Interviewer: The target is D-dopachrome decarboxylase from Neoheterodontei: MPLCFIYTNLKSECFGEDFEENFISCLADTLSKPKDRITVILNAGSRMTYAGEKQDGVLCQIHSIGVFDQERNPDYFHKLCSWLSAETKLEPSRITLQFIDLPAHMVKKGL

The starting antibody Fv, numbered sequentially along each chain, is: VH: EVQLVESGGGLVQPGGSLRLSCAASGFKFSLYEMHWVRQAPGKGLEWVAGIRLYRNKIYYADSVKGRFTISADTSKNTAYLQMNSLRAEDTAVYYCARYDLASPTESAYWGQGTLVTVSS VL: DIQMTQSPSSLSASVGDRVTITCRASQDINSRFAWYQQKPGKAPKLLISWADRLQSGVPSRFSGSGSGTDFTLTISSLQPEDFATYYCQQDYSFPWTFGQGTKVEIK

Modelled complex:
């Protein structure tokens, strides 16, 4: 049940039509989760201040159950930052990844 | 310590084949990009092929498309360049390089190269 | 393909001189730009990435500037070990392309 929110002031035309599907594949491989359990929401064209400045930036928040810890997170940060930097052409300092660990009882698909 | 060691170069006749290897150590191979760059004798640098391991994407220079194949074996931390239908103009030192978009102050490491000579 | 044009093709300078090498891209490449040093018989060594990010272990006398299409490598005080050929490179898009090189000779 990984849920990924991407917020960026980059315009939507900076992202290909397949961006969400491609990032779902990356997340599935990275987090060892089935692709059909992953949702990616791209919020392009947002008004935002990145690190206190009006510069191009990406905030990527990933919510998931039981995959985030101190031992695994550095590899996740590295891989996902490289993937997003390649896609957006932004330097890593303009890409923020935020991981939110969820207890299983806090997440449920509708009946 | 990052180390990249190329091997498999040599003398080959036109139309022949060679397989280059790039044995990597000192990093988690699958997090990076691996690239081949060549340099003909007395000439500049020419990018040949790359693989972005973190997204399984492969890219080729037009001059080698259809003749060369880049691949990687993450269990062996080794990248490969299969070179078929070799031509005299493919004569060069072939470097492998590790590329890292996530680390702007340690973005690339290069091997020492392996010489490929294509000659009758 | 993005063409990278370096200037000058060669130069001679004395130890202690300030040296400037320029590179122009045929299109806007933002800051997806690098400088390499290559000594005879050796592999290229990355000096600068992202146009101005000094690589770990590279002396601070090296610096890069520019964005868009015009980029500059500066050596603030040339040392004997800086005798080499310097290449610019774009990694904005594939195929990656390099400049033709600038040979720096010590007088």
């Amino acid at each position: 049940m990984p849920l990924c929110f991407i917020y960026t002031n980059l315009k939507s035309e900076c992202f290909g039509e397949d961006f969400e599907e491609n990032f779902i594949s990356c997340l599935a491989d990275t987090l060892s989760k089935p692709k059909d359990r992953i949702t990616v929401i791209l919020n392009a064209g947002s008004r935002m201040t990145y690190a206190g400045e009006k510069q191009d930036g990406v905030l990527c928040q990933i919510h998931s159950i039981g995959v985030f810890d101190q031992e695994r997170n550095p590899d996740y940060f590295h891989k996902l930052c490289s993937w997003l930097s390649a896609e957006t052409k932004l330097e890593p300092s303009r890409i923020t990844l935020q991981f939110i660990d969820l207890p299983a009882h806090m997440v449920k698909k509708g009946l | 310590e990052v180390q990249l060691v190329e091997s498999g170069g040599g003398l080959v006749q036109p139309g022949g084949s060679l397989r280059l290897s790039c044995a990597a150590s000192g990093f988690k191979f699958s997090l990076y990009e691996m690239h081949w760059v060549r340099q003909a004798p007395g000439k500049g640098l020419e990018w040949v092929a790359g693989i972005r391991l973190y997204r399984n994407k492969i890219y080729y220079a037009d001059s080698v498309k259809g003749r060369f194949t880049i691949s990687a074996d993450t269990s062996k931390n080794t990248a490969y360049l299969q070179m078929n239908s070799l031509r005299a103009e493919d004569t060069a030192v072939y470097y492998c390089a590790r590329y890292d978009l996530a680390s702007p102050t340690e973005s690339a490491y290069w091997g020492q190269g392996t010489l490929v000579t294509v000659s009758s | 393909d993005i063409q990278m044009t370096q200037s000058p093709s060669s130069l001679s300078a004395s130890v202690g001189d300030r040296v400037t090498i320029t590179c122009r891209a045929s299109q806007d490449i933002n800051s997806r730009f690098a400088w390499y040093q290559q000594k005879p018989g050796k592999a290229p060594k990355l000096l600068i990435s992202w146009a101005d990010r000094l690589q770990s272990g590279v002396p601070s006398r090296f610096s890069g500037s520019g964005s868009g299409t015009d980029f500059t490598l500066t050596i603030s005080s040339l040392q004997p070990e800086d005798f080499a050929t310097y290449y610019c490179q774009q990694d904005y898009s594939f195929p990656w392309t390099f400049g033709q090189g600038t040979k720096v000779e010590i007088k």

Designer: All structures and binding effects here are computed estimates, untested by experiment.

Interviewer: The first design is VL S31N, at a CDR-L1 serine with no steady target contact. Does it improve complementarity at the interface?

Designer: Yes, predicted binding improves, and this becomes the running best. The asparagine only grazes target E91. Its amide may suit that acidic neighbor, but so faint a contact hardly explains the gain.

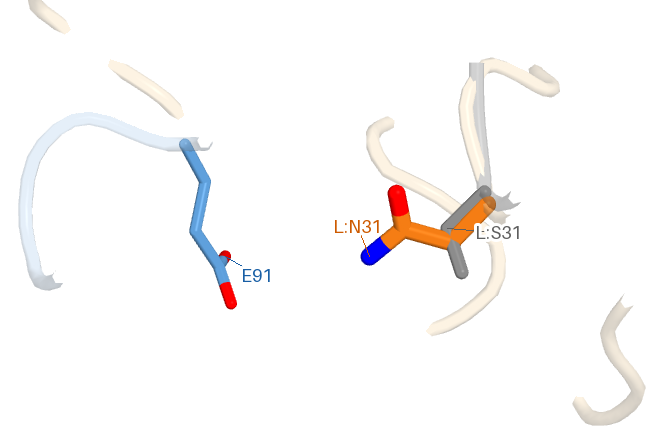
VL S31N near target E91, with the old side chain gray, the new one orange and the target residue blue. These views use one predicted model apiece and draw its polar contacts as dashes; some don't hold up in repeat predictions, and the text doesn't count them.

Interviewer: VH D100, in CDR-H3, hydrogen-bonds to target H78. Would VH D100Y make binding worse or better?

Designer: Far worse, by prediction, so the aspartate stays. No reliable bound arrangement emerges. Tyrosine probably sacrifices the hydrogen bond and crowds a spot suited to a short side chain.

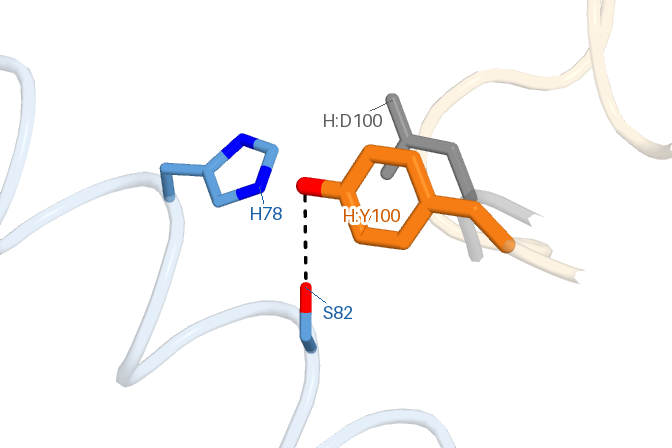
VH D100Y beside target H78 and S82.

Interviewer: VH Y54, in CDR-H2, rests against target K79, S82 and W83. Tell me whether VH Y54F improves affinity.

Designer: No, predicted affinity is about steady, and tyrosine stays. Phenylalanine meets target S82, W83 and A86, while VH L101 gains contact with target S82. The ring seems to matter more than its hydroxyl on this helical surface.

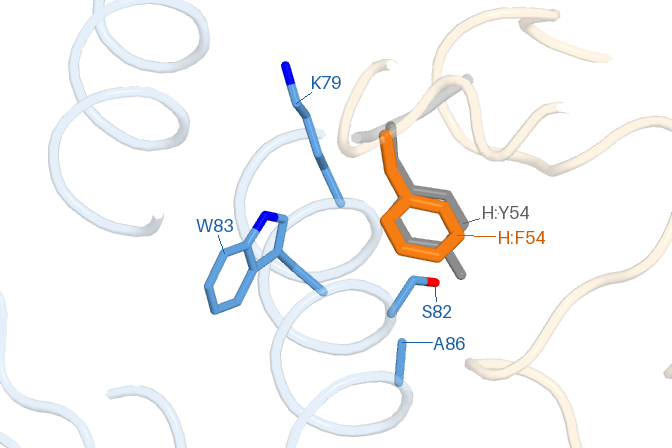
VH Y54F with target K79, S82, W83 and A86.

Interviewer: VL R32 in CDR-L1 brushes target K89, and VL R53 in CDR-L2 forms a salt bridge with target E91. Can VL R32W/R53H out-bind the running best?

Designer: No, it is predicted to fall far short, and the pair is dropped. The antibody cannot be placed with confidence, and this design alone cannot show whether the added bulk, the lost charges or their combination is responsible.

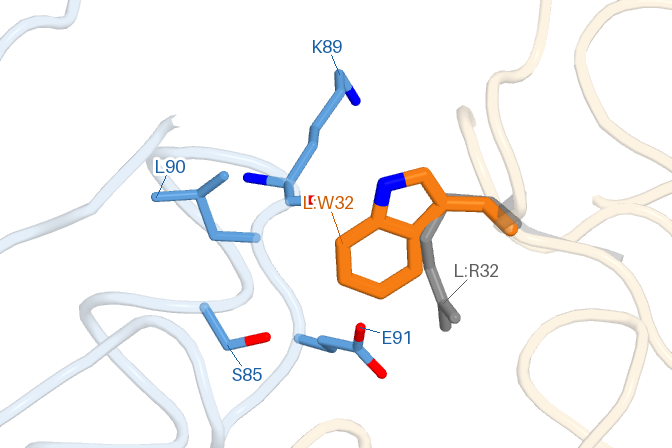
VL R32W, overlaid on the earlier design's pose, near target S85, K89, L90 and E91.

Interviewer: VL W50 in CDR-L2 lies against target L90, E91 and P92. VL Y92 in CDR-L3 meets target K89 through packing and a backbone hydrogen bond. Is binding diminished in VL W50N/Y92Q?

Designer: Yes, predicted binding is greatly diminished, so both aromatics stay. There is no dependable complex to inspect. Smaller amides presumably cannot cover this target loop as the rings do, though the two effects cannot be separated.

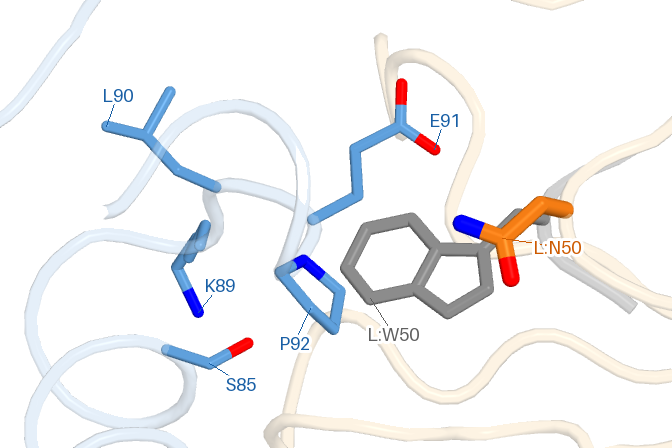
VL W50N, overlaid on the earlier design's pose, with target S85 and K89 through P92.

Interviewer: VH K28 in CDR-H1 packs against target D75 and forms a salt bridge with it, while VL N30 in CDR-L1 has no lasting contact. Is VH K28T/VL N30R worth pursuing?

Designer: Yes, it is predicted to bind better and becomes the running best. Threonine gives up target D75, but arginine hydrogen-bonds to the backbone of target T88 and lies along K89. Its long reach may outweigh the lost salt bridge, although neither mutation can take the credit alone.

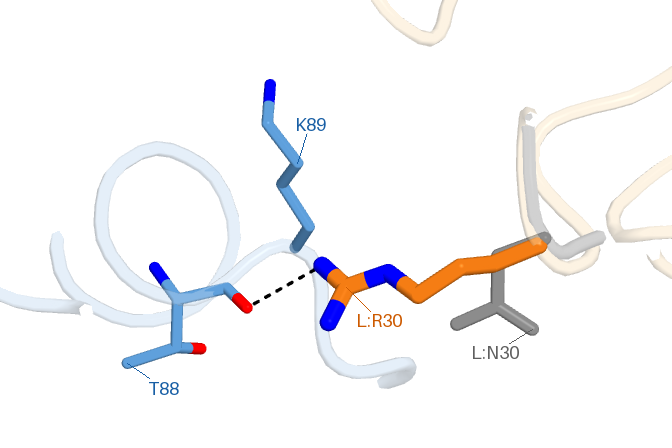
VL N30R beside target T88 and K89.

Interviewer: VH Y32 in CDR-H1 sits against target H78, and VL R32 still just brushes target K89. Does VH Y32F/VL R32W improve complementarity?

Designer: No, modeled binding worsens, and neither is kept. Phenylalanine retains target H78, and tryptophan packs against target K89 and hydrogen-bonds to its backbone. VH L101 also gains target S82. However, VL R30 loses target T88 and K89, and VL W50 loses target K89, which may cost more than the new contacts repay.

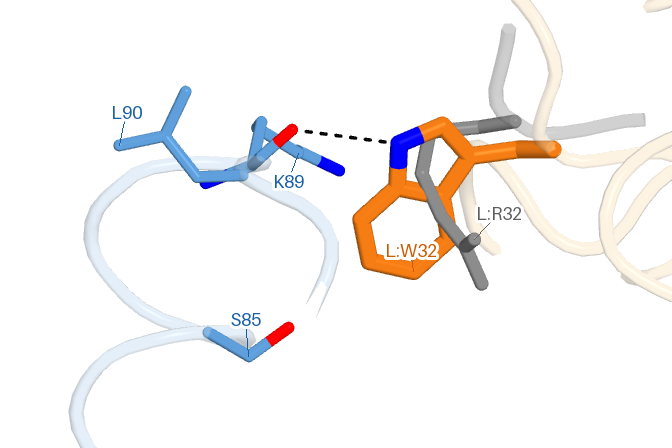
VL R32W, from the paired design, with target S85, K89 and L90.

Interviewer: Would VL R32W alone, replacing that same light touch on target K89, make binding worse or better?

Designer: Worse, in the prediction, so arginine stays. Tryptophan engages target K89 as before, VH L101 gains target S82, and VL N31 hydrogen-bonds to target E91. Yet VL R30 loses its bond to target T88, and VL W50 loses target K89 and L90. The bulky ring apparently makes its contacts at its neighbors' expense.

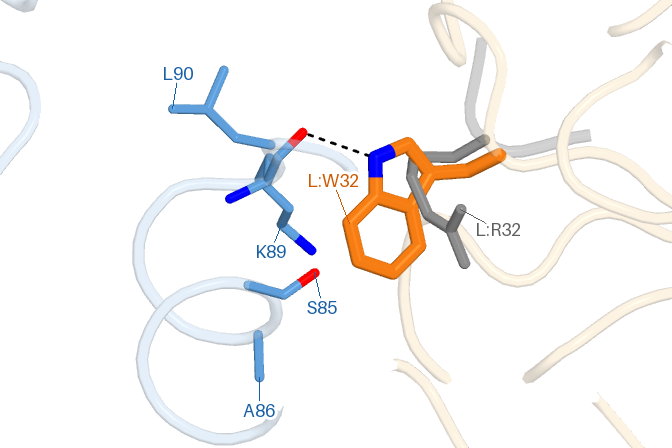
VL R32W with target S85, A86, K89 and L90.

Interviewer: VL R30 bonds to the backbone of target T88 and lies along K89. Tell me whether VL R30E improves affinity.

Designer: No, predicted affinity drops, and arginine is retained. Glutamate only skims target K89, despite their opposite charges. A likely reason is that its side chain cannot donate a hydrogen bond to a backbone carbonyl as arginine can.

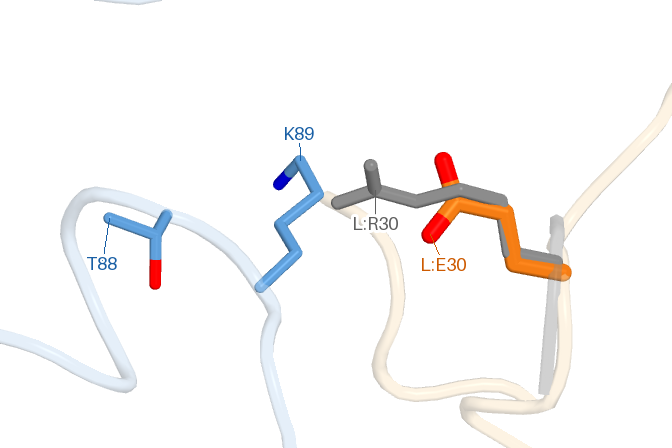
VL R30E beside target T88 and K89.

Interviewer: VH Y54 currently covers target K79, S82, W83 and A86. Can VH Y54D out-bind the running best?

Designer: No, it is expected to fall far short, and tyrosine remains. No trustworthy binding mode appears. Since phenylalanine is tolerated, this patch probably needs a broad ring, which a small charged group cannot replace.

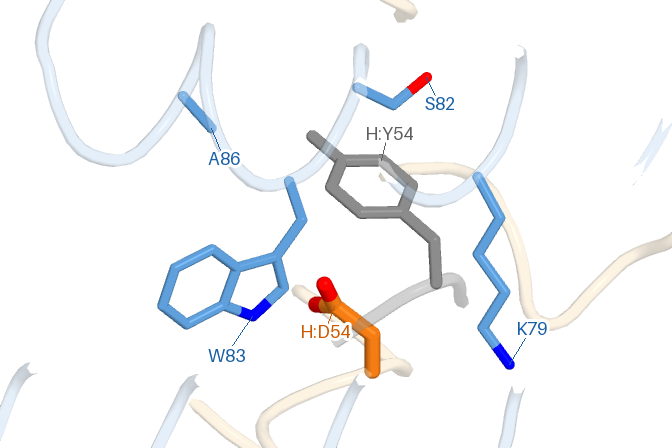
VH Y54D with target K79, S82, W83 and A86.

Interviewer: VL W50 spans target K89 through P92, and VL Y92 keeps its packing and backbone bond with target K89. Is binding diminished in VL W50K/Y92E?

Designer: Yes, severely in the prediction, so the running best stands. The bound geometry is uncertain. Although the target loop offers opposite charges, this pair fails as the amides do, suggesting that at least one ring supplies essential packing.

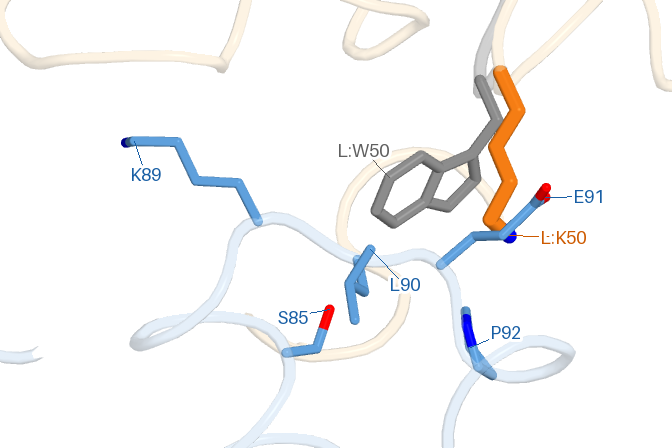
VL W50K, overlaid on the earlier design's pose, with target S85 and K89 through P92.

Interviewer: Back to VH Y32, which leans on target H78. Is VH Y32F worth pursuing by itself?

Designer: Not for binding, which is predicted to be about unchanged, so tyrosine stays. Phenylalanine keeps the same contact, making the hydroxyl look dispensable. That also points to VL R32W as the liability in their earlier pairing.

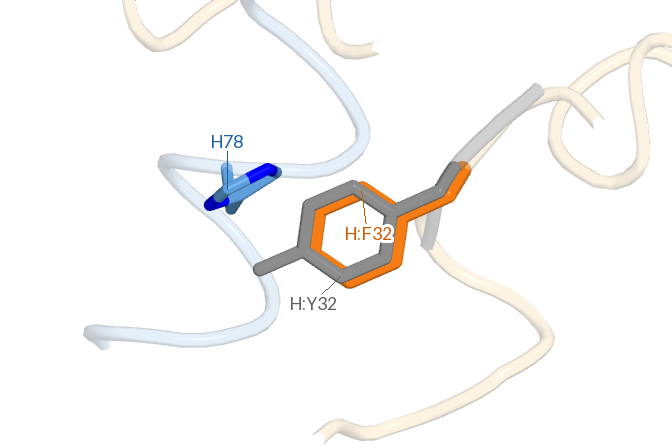
VH Y32F beside target H78.

Interviewer: VH Y32H/Y54D replaces both the ring on target H78 and the ring on target K79, S82, W83 and A86. Does it improve complementarity?

Designer: No, computed binding worsens sharply, and the pair is discarded. No convincing complex forms in the model. VH Y54D is similarly damaging alone and could explain this, so little can be concluded about the histidine.

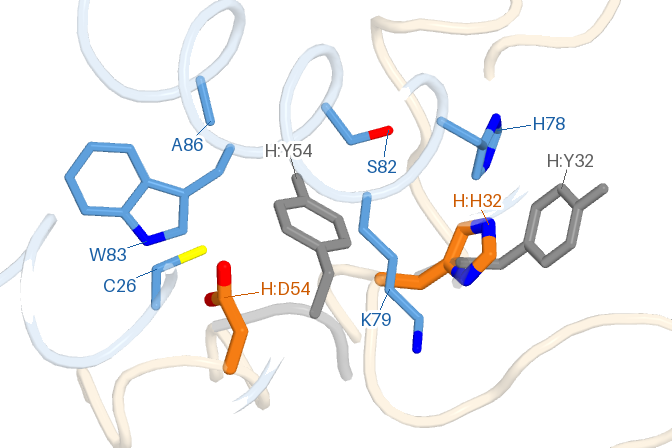
VH Y32H/Y54D with target C26, H78, K79, S82, W83 and A86.

Interviewer: VL R53 still has its salt bridge to target E91. Would VL R53H alone make binding worse or better?

Designer: Better, by prediction, and it joins the running best. Histidine hydrogen-bonds to target E91, perhaps favorably because a shorter side chain has less flexibility to lose on binding. Its earlier pairing with VL R32W shows how a poor combination can include a useful mutation.

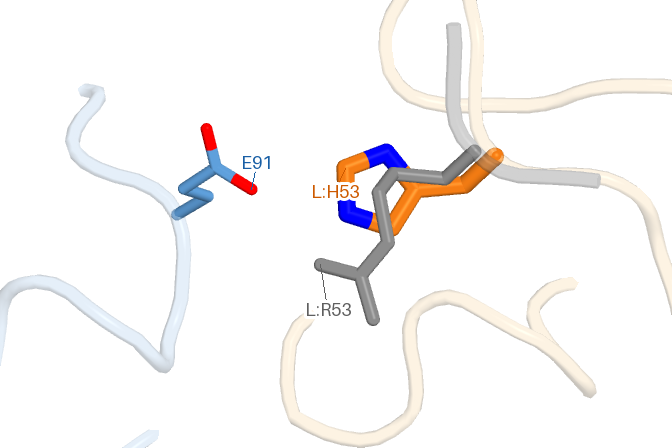
VL R53H beside target E91.

Interviewer: VH R55 in CDR-H2 packs against target W83, hydrogen-bonds to its backbone and forms a salt bridge with target E87. Tell me whether VH R55M improves affinity.

Designer: Yes, predicted affinity improves, and the mutation is kept. Methionine gives up both polar interactions and settles against target W83, A86 and E87. Nonpolar packing may be worth more here than an arginine that must shed water to bind.

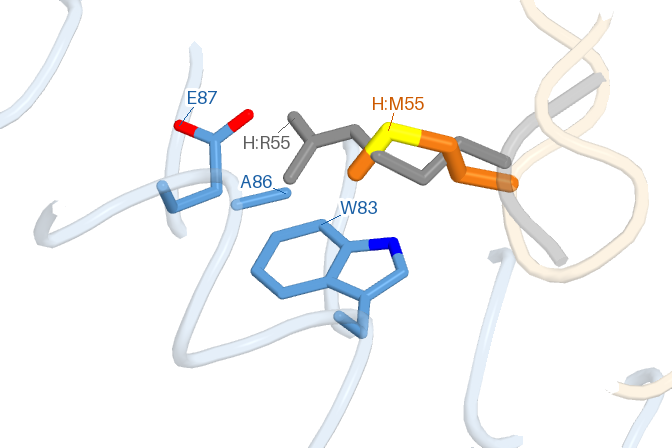
VH R55M with target W83, A86 and E87.

Interviewer: Which design is best overall?

Designer: The one carrying VH K28T/R55M and VL N30R/S31N/R53H. It is predicted to bind far better than the start, with a confidently modeled interface. Its sequence is: VH: EVQLVESGGGLVQPGGSLRLSCAASGFTFSLYEMHWVRQAPGKGLEWVAGIRLYMNKIYYADSVKGRFTISADTSKNTAYLQMNSLRAEDTAVYYCARYDLASPTESAYWGQGTLVTVSS VL: DIQMTQSPSSLSASVGDRVTITCRASQDIRNRFAWYQQKPGKAPKLLISWADHLQSGVPSRFSGSGSGTDFTLTISSLQPEDFATYYCQQDYSFPWTFGQGTKVEIK

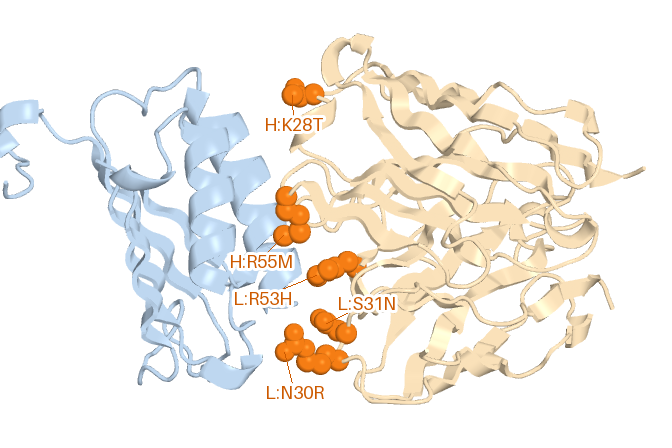
The final complex, with the target pale blue, the binder pale orange and side chains that differ from the start as orange spheres.

Interviewer: What does this target want from a binder?

Designer: Along the target's helical surface, the predictions favor aromatic rings at VH 32 and VH 54, either tyrosine or phenylalanine, methionine at VH 55, and aspartate at VH 100 to bond with target H78. VH L31, L101, A102 and P104 add packing, though no mutation probes them.

Around target T88 through P92, they favor keeping VL W50 and Y92, surrounded by hydrogen-bond donors: VL R30 for the backbone of target T88 and K89, and VL N31 and H53 for target E91. The starting salt bridges appear replaceable.

They disfavor acids at VH 54 and VL 30, tyrosine at VH 100, tryptophan at VL 32, and exchanging both VL 50 and VL 92 for amides or charged side chains.